# Mutating a minibinder against a 2'-5' RNA ligase

The target is a 2'-5' RNA ligase from Actinomycetes, or possibly one domain of it: MRTVGVSIAVPEPYFSQLREMRRAAGDPQADAVPPHVTLMPPTEVADGLIPAFTTHLHDVARDFAPFDMILRGTGTFRPTSPVVFVQLAQGVDSCEQLESAVRSGPIGRDLEFRYHPHVTIAHHVDDGALTHAFEVNKHYEAAFTVSEFHLYFQEDDGVWSPVEAFPLQG

The starting design is a 74-residue minibinder: MTFKEILIERLNKASAEISDGDAVTIEELEEKSIEELAESVFFLFENLDSVSDEHYELVEDWAKENGREDLIPR

Predicted complex (target, then binder):
Amino acid sequence: MRTVGVSIAVPEPYFSQLREMRRAAGDPQADAVPPHVTLMPPTEVADGLIPAFTTHLHDVARDFAPFDMILRGTGTFRPTSPVVFVQLAQGVDSCEQLESAVRSGPIGRDLEFRYHPHVTIAHHVDDGALTHAFEVNKHYEAAFTVSEFHLYFQEDDGVWSPVEAFPLQG
Amino acid sequence: MTFKEILIERLNKASAEISDGDAVTIEELEEKSIEELAESVFFLFENLDSVSDEHYELVEDWAKENGREDLIPR
């Protein structure tokens, strides 16, 4: 068994900007978790299934074209979850379709709650820190082309290590 | 399962799915009042389109029976 994740990484200069937002909020995960949009959250997978899953991820990447993403403004899932994030102003439909394809393979899952693509900038901090992160970053904007997604393994120390990139070729 | 236990189970799962697997723990949710849990369920419905009609109606009925109609979204 190992824990895997699938996500879209945010490119520079926005990567460094978003990581600094998380660090400034006091989020202890700022250095362990790179800024990203999740396609598959941390999922335990039997080692024997990794080759089939990797093949599926290549198939997904083959079927989807690169697309534009715009990040704009802040949101929060409070009171349901104590997190502040940067919202997607463009690219939501592409993320939704991509997420659905990723979870429809050998590591299949049904969602009970609607997928909401976002970039976390504060979690595991108190409510005051969440509110501060929400307000100070509320005018943030970033725009870039998404051309790939990545498979990550979680190491024993909790650090997420990239394993393979999957270029969008649709 | 009790009413509170139903809400805790649903919110633990919802928080995990919307927050990248980083759930609000059962222990954290047990520390919350039923009113706080109900607000979280209403947030899911109003903002994330993420609560079944059955669970929404369950919390709505509880709110009406307990004089907490102020918690029900409009």

The site is made mostly of loops. One target loop runs from Phe77 through Pro82, and another presents Glu112, Phe113, Arg114 and His116. The binder's first and third helices lie against both, while the loop after its first helix reaches target Thr38, His123 and His124.

All structures and changes in binding here are predicted, not measured. Each mutant is built on the best design so far and compared with it, and mutations always refer to the binder.

## Glu39Ser

With Glu39Ser, the binder is predicted to bind about equally well. Glutamate and serine both merely graze target Pro79 from the third helix, so there seems little to lose. The starting design stays.

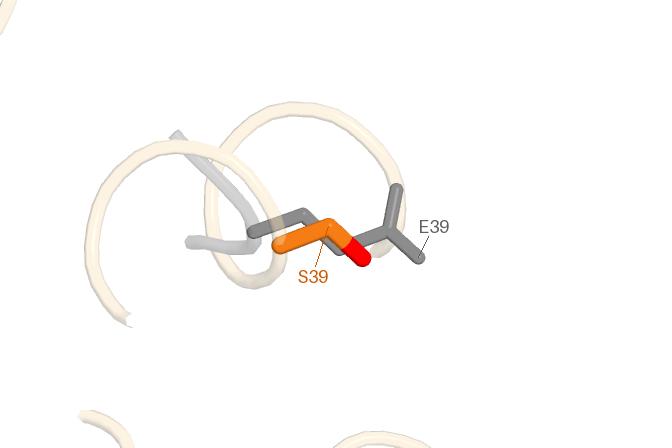
Glu39Ser, with the old side chain gray and the new one orange; target residues, blue in other close-ups, are too distant to draw. Only one of the repeated predictions is pictured each time, with dashes for its possible hydrogen bonds; the description keeps to bonds found in a majority of the models.

## Ser40Thr

Ser40Thr leaves the modelled hold on the target far looser. From the third helix, Ser40 packs against target Pro79 and hydrogen-bonds to its backbone, while its own backbone bonds to target Thr80. The mutant cannot be placed reliably. Threonine keeps the hydroxyl, so its extra methyl group may be what this spot cannot accommodate.

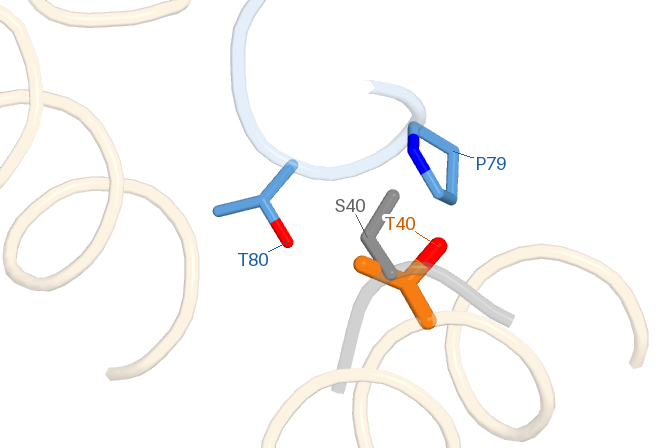
Ser40Thr beside target Pro79 and Thr80.

## Phe43Arg

In the prediction, Phe43Arg seems to hurt binding. The third-helix ring rests on target Phe77, Arg78 and Pro79, whereas arginine keeps only Pro79. Binder Ser40 also loses its hydrogen bond to that proline, though binder Asp20 gains one to target His36. A flexible, charged chain is probably a poor substitute for a flat ring here.

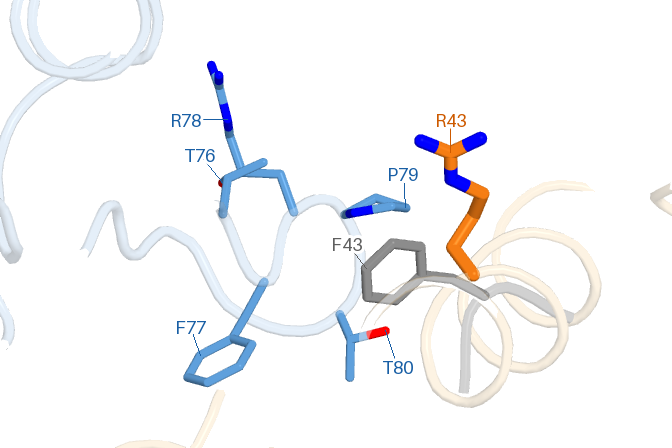
Phe43Arg with target Phe77, Arg78 and Pro79.

## Ile18Gln

Ile18Gln costs a great deal of predicted affinity. Ile18, at the end of the first helix, nestles against target Phe77, Thr80 and Ser81. Glutamine yields no trustworthy complex, perhaps because it puts a polar amide where hydrocarbon packing is needed.

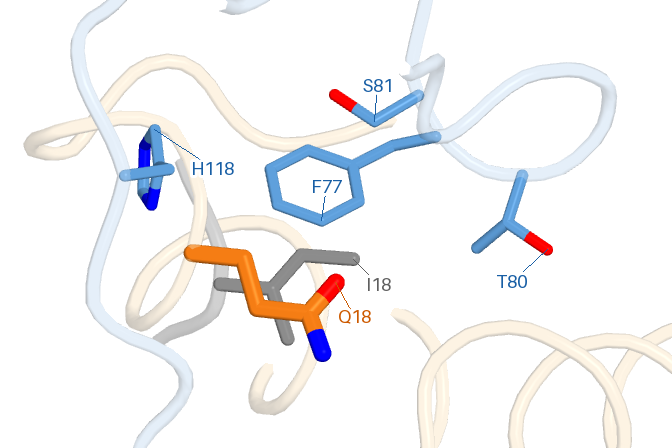
Ile18Gln among target Phe77, Thr80, Ser81 and His118.

## Lys13Ala + Asp20Ser + Leu48Ile

The calculations indicate that Lys13Ala + Asp20Ser + Leu48Ile strongly disfavors complex formation. Originally, first-helix Lys13 forms a salt bridge with target Glu112, loop residue Asp20 hydrogen-bonds to target Thr38, and third-helix Leu48 touches target Phe77 and His116. The mutant has no dependable binding mode, and the blame cannot be divided.

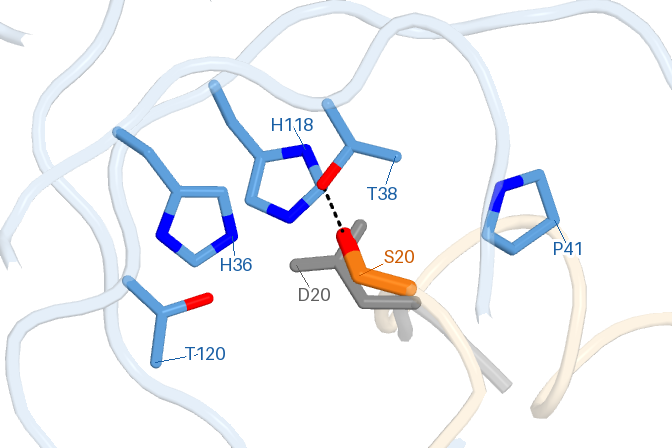
Asp20Ser near target His36, Thr38 and Pro41.

## Glu17Ile + Asp22Leu + Leu48Arg

With Glu17Ile + Asp22Leu + Leu48Arg, the complex is expected to be far less stable. First-helix Glu17 hydrogen-bonds to the backbone of target Glu112 and Phe113, and loop residue Asp22 bonds to target His124. Hydrocarbon side chains cannot make those bonds, and Arg48 brings charge to a packing position. Any of these could explain why no convincing complex emerges.

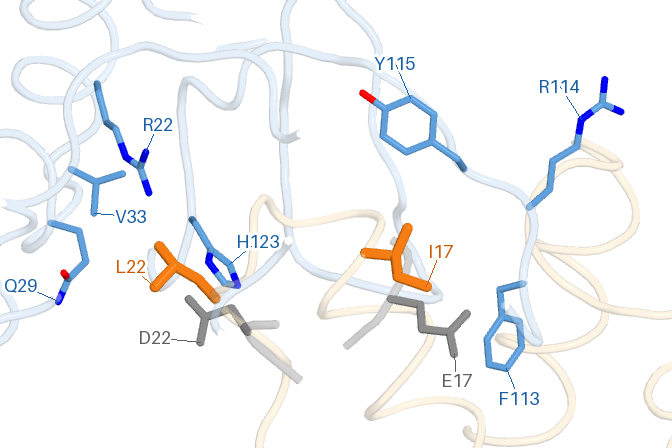
Glu17Ile and Asp22Leu with target residues including Gln29, Phe113, Arg114 and His123.

## Ser50Ala

If Ser50Ala is made, the binder is predicted to bind worse. In the loop after the third helix, alanine still touches target Phe113 but lacks the hydroxyl that bonds to the backbone of target Arg114. That loss probably outweighs a new hydrogen bond between binder Asp20 and target His36.

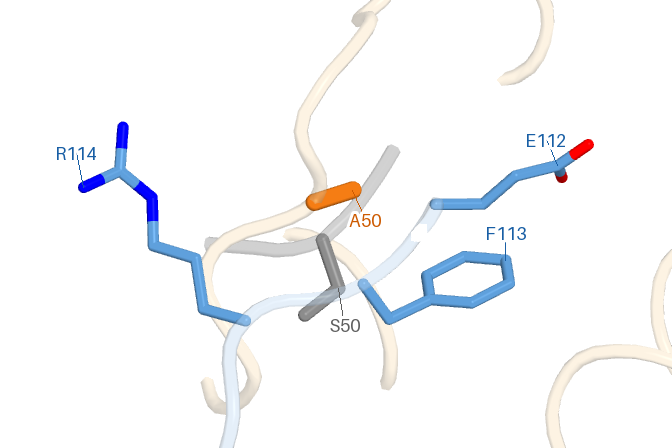
Ser50Ala beside target Glu112, Phe113 and Arg114.

## Asp20Asn

Asp20Asn loosens the binder's computed grip. Asparagine still lies against target Thr38 but no longer hydrogen-bonds to it, and binder Asp22 loses its bond to target His124. Since the size hardly changes, the carboxylate itself appears to help position this loop.

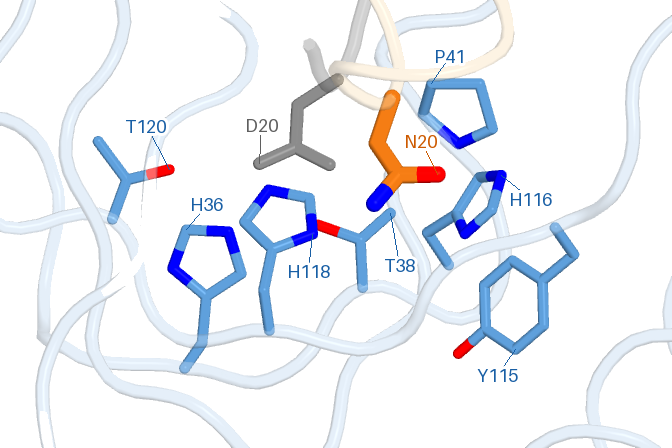
Asp20Asn with target residues including His36, Thr38 and His118.

## Ile18His

Ile18His appears to hurt predicted binding badly. Isoleucine's fit against target Phe77, Thr80 and Ser81 gives way to an uncertain placement of the whole binder. As with glutamine, polarity may be the trouble, and a rigid ring could add a mismatch in shape.

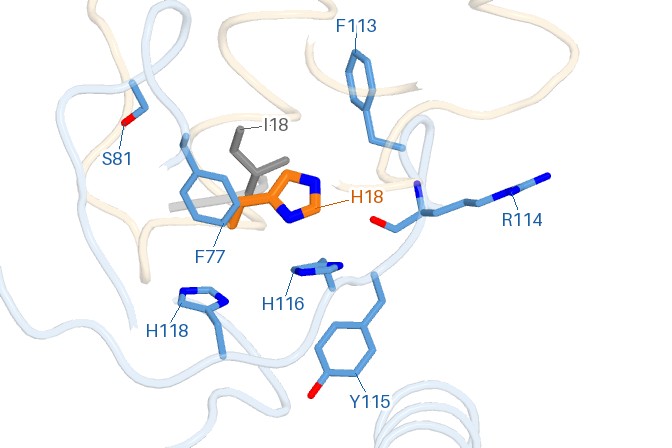
Ile18His near target Phe77, Ser81, Phe113 and His116.

## Phe43Glu

Much of the predicted affinity is lost with Phe43Glu. The ring that covers target Phe77, Arg78 and Pro79 is gone, and no reliable arrangement is found. Both charges have now fared poorly here, suggesting that the patch prefers a broad nonpolar face.

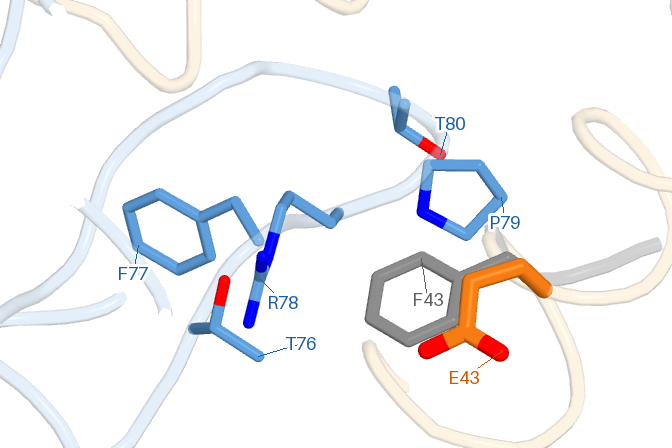
Phe43Glu facing target Phe77, Arg78 and Pro79.

## Ile18Tyr

By calculation, Ile18Tyr weighs heavily against complex formation. An aromatic ring might look like a natural partner for target Phe77, yet the binder finds no credible position. Glutamine, histidine and tyrosine together suggest that this spot needs a compact aliphatic side chain.

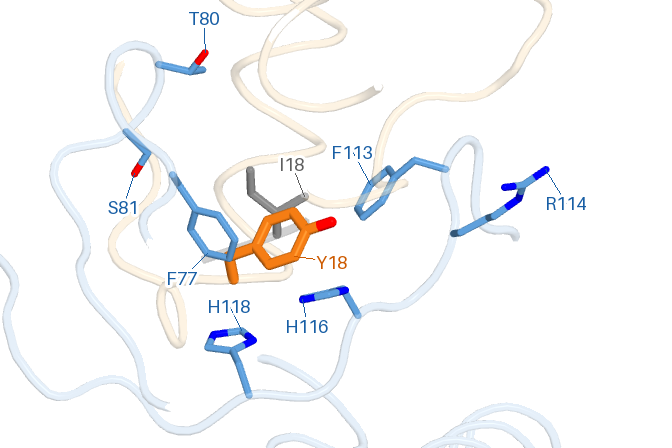
Ile18Tyr among target Phe77, Thr80, Ser81 and His116.

## Arg10Asn + Phe43Tyr + Leu48Gly

Should the binder acquire Arg10Asn + Phe43Tyr + Leu48Gly, a much less stable complex is expected. The mutations remove the first-helix charge that pairs with target Glu112, add a hydroxyl to the ring at position 43, and strip away Leu48's packing surface. Glycine can also weaken a helix. The resulting geometry is too uncertain to read, and no single cause is isolated.

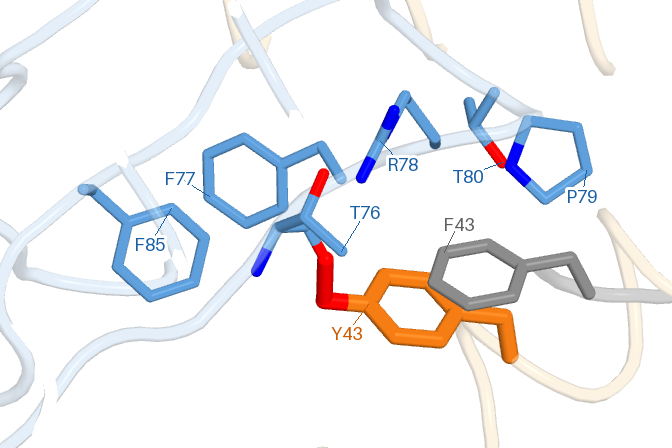
Phe43Tyr with target Phe77, Arg78, Pro79 and Phe85.

## Val24Thr + Phe43His + Leu48Phe

With Val24Thr + Phe43His + Leu48Phe, the binder is predicted to bind worse. Loop position 24 slackens its contact with target Pro82. Binder His43 hydrogen-bonds to target Thr80 and the Arg78 backbone but leaves Phe77, while binder Phe48 adds contact with target Phe113.

Elsewhere, binder Asp49 and Val51 gain backbone hydrogen bonds to the target, but binder Ile18 loses target Thr80 and Ser81. Lost packing may outweigh the new bonds, though the mutations cannot be judged separately.

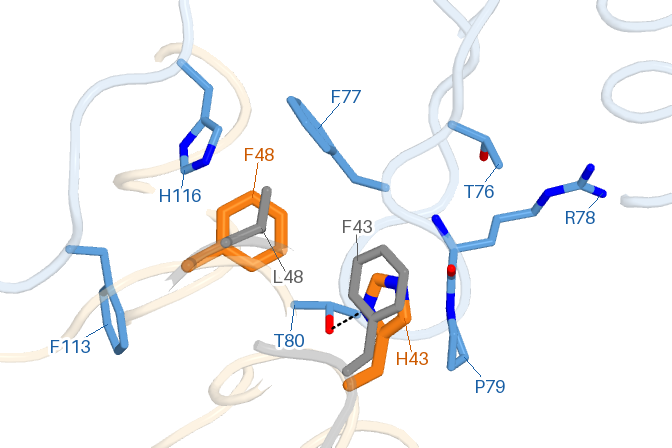
Phe43His and Leu48Phe with target Phe77, Arg78, Thr80, Phe113 and His116.

## Glu39Phe

Glu39Phe leaves the predicted hold looser. Phenylalanine packs against target Pro79, which glutamate only brushes, but binder Ser40 loses its hydrogen bond to that proline's backbone. Since serine at position 39 is neutral, added bulk is a likelier cause than lost charge.

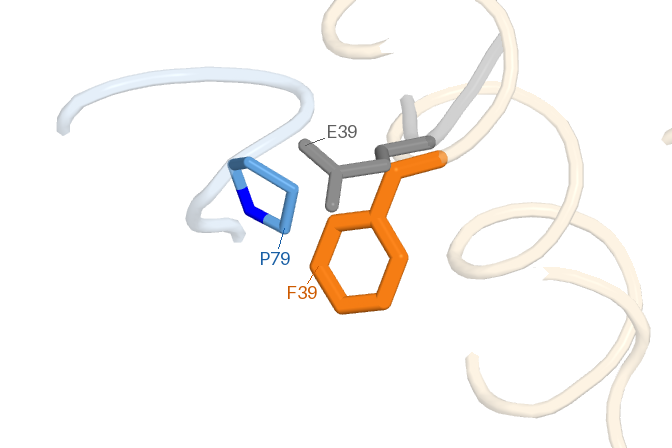
Glu39Phe beside target Pro79.

## Ser15Asp

Ser15Asp looks very damaging to modelled binding. First-helix Ser15 only skims target Thr80 and Ser81, so its contacts do not explain why the mutant lacks a well-defined complex. One possibility is that a carboxylate is costly to bury there.

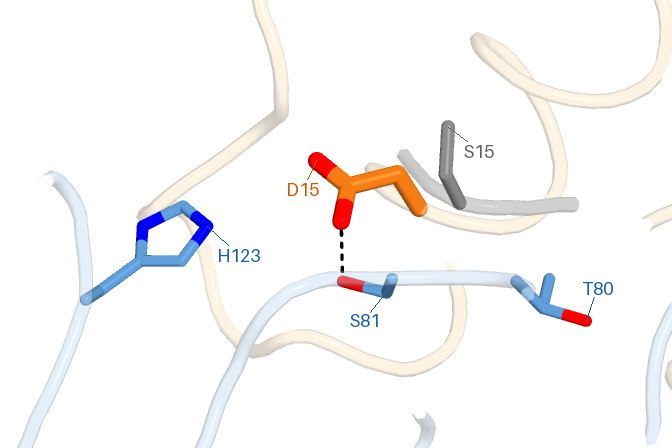
Ser15Asp near target Thr80, Ser81 and His123.

## Leu11Arg

As a result of Leu11Arg, predicted affinity falls sharply. First-helix Leu11 has only glancing contact with target Thr80, yet the mutant cannot be placed with confidence. The contacts again offer little explanation, though arginine might disturb the binder's own packing.

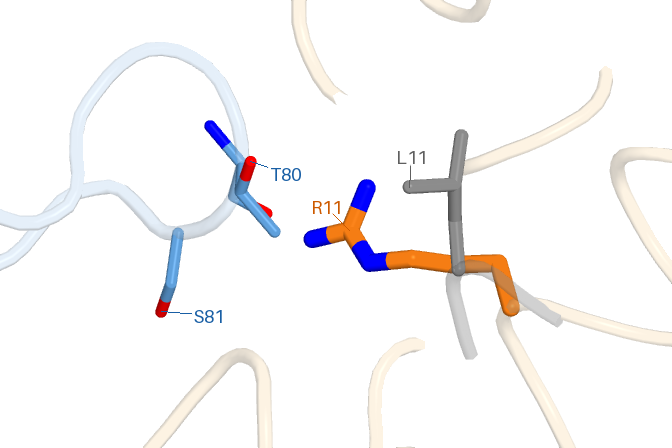
Leu11Arg laid onto the earlier design's pose, with target Thr80 and Ser81.

## Ser50Asp

The calculations indicate that Ser50Asp favors complex formation. Aspartate keeps serine's contact with target Phe113 and its hydrogen bond to the Arg114 backbone, then adds packing against Arg114 and a bond to target His116. Together with the alanine result, this suggests that the position rewards side-chain hydrogen bonding. This mutant replaces the starting design as the best so far.

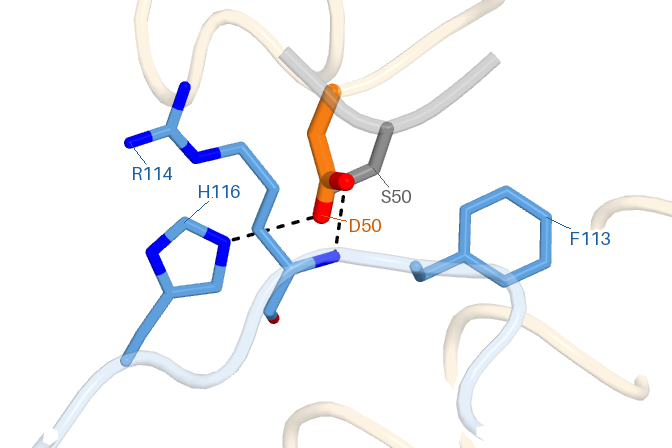
Ser50Asp with target Phe113, Arg114 and His116.

## Phe3Leu + Arg10His + Ile18Leu

Adding Phe3Leu + Arg10His + Ile18Leu to the Ser50Asp design is expected to make the complex more stable. Binder position 3 has no consistent target contact before or after. Binder His10 gives up arginine's salt bridge with target Glu112 but stays against Phe113. Binder Ile18 touches target Phe77, Ser81 and His116 in the Ser50Asp design, and leucine trades His116 for Thr80 while remaining aliphatic.

Binder Glu17 gains a salt bridge with target Arg109 but loses its contact with target Leu111 and its bond to the Glu112 backbone. Binder Lys13 stops packing against Glu112, and binder Asp20 gains a bond to target His36. No one mutation can take the credit, and all three are kept.

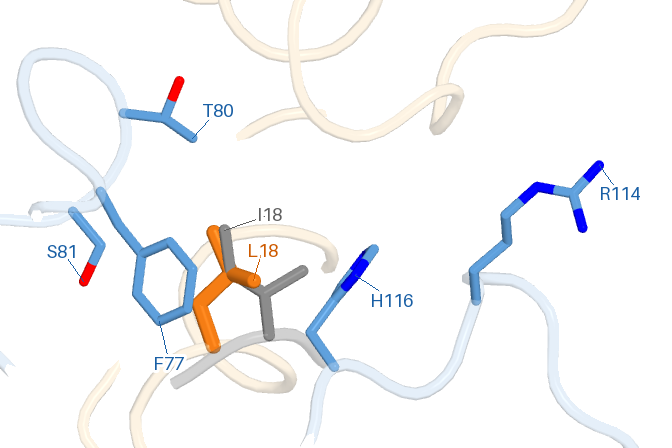
Ile18Leu among target Phe77, Thr80, Ser81 and His116.

## What this target wants

The best design overall carries Phe3Leu + Arg10His + Ile18Leu + Ser50Asp. It is predicted to bind far better than the start, with a confidently modelled interface.

Its sequence is: MTLKEILIEHLNKASAELSDGDAVTIEELEEKSIEELAESVFFLFENLDDVSDEHYELVEDWAKENGREDLIPR

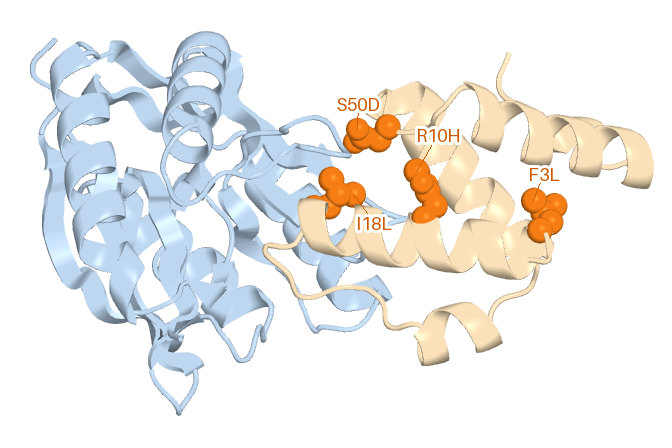
The final complex, with the target pale blue, the binder pale orange and the side chains that differ from the start as orange spheres.

Against the target's Phe77 loop, the predictions favor close, largely nonpolar packing: leucine or isoleucine at binder position 18, phenylalanine at 43, and a small serine at 40 to bond with the target backbone. Binder Leu48 also packs here, though it is never mutated alone.

Elsewhere they favor polar anchors. Aspartate at binder position 20 reaches target His36 and Thr38, and aspartate at 50 links the target's Arg114 backbone and His116. Binder Lys13, Glu17 and Asp49 form salt bridges with target Glu112, Arg109 and Arg114 respectively, and binder Asp22 bonds to target His124, but their individual worth is untested.

The predictions argue against polar or aromatic side chains at binder position 18, charge at 43, threonine at 40, asparagine at 20 and alanine at 50. They also counsel care at positions that hardly meet the target, where Arg11, Asp15 and Phe39 each weaken modelled binding.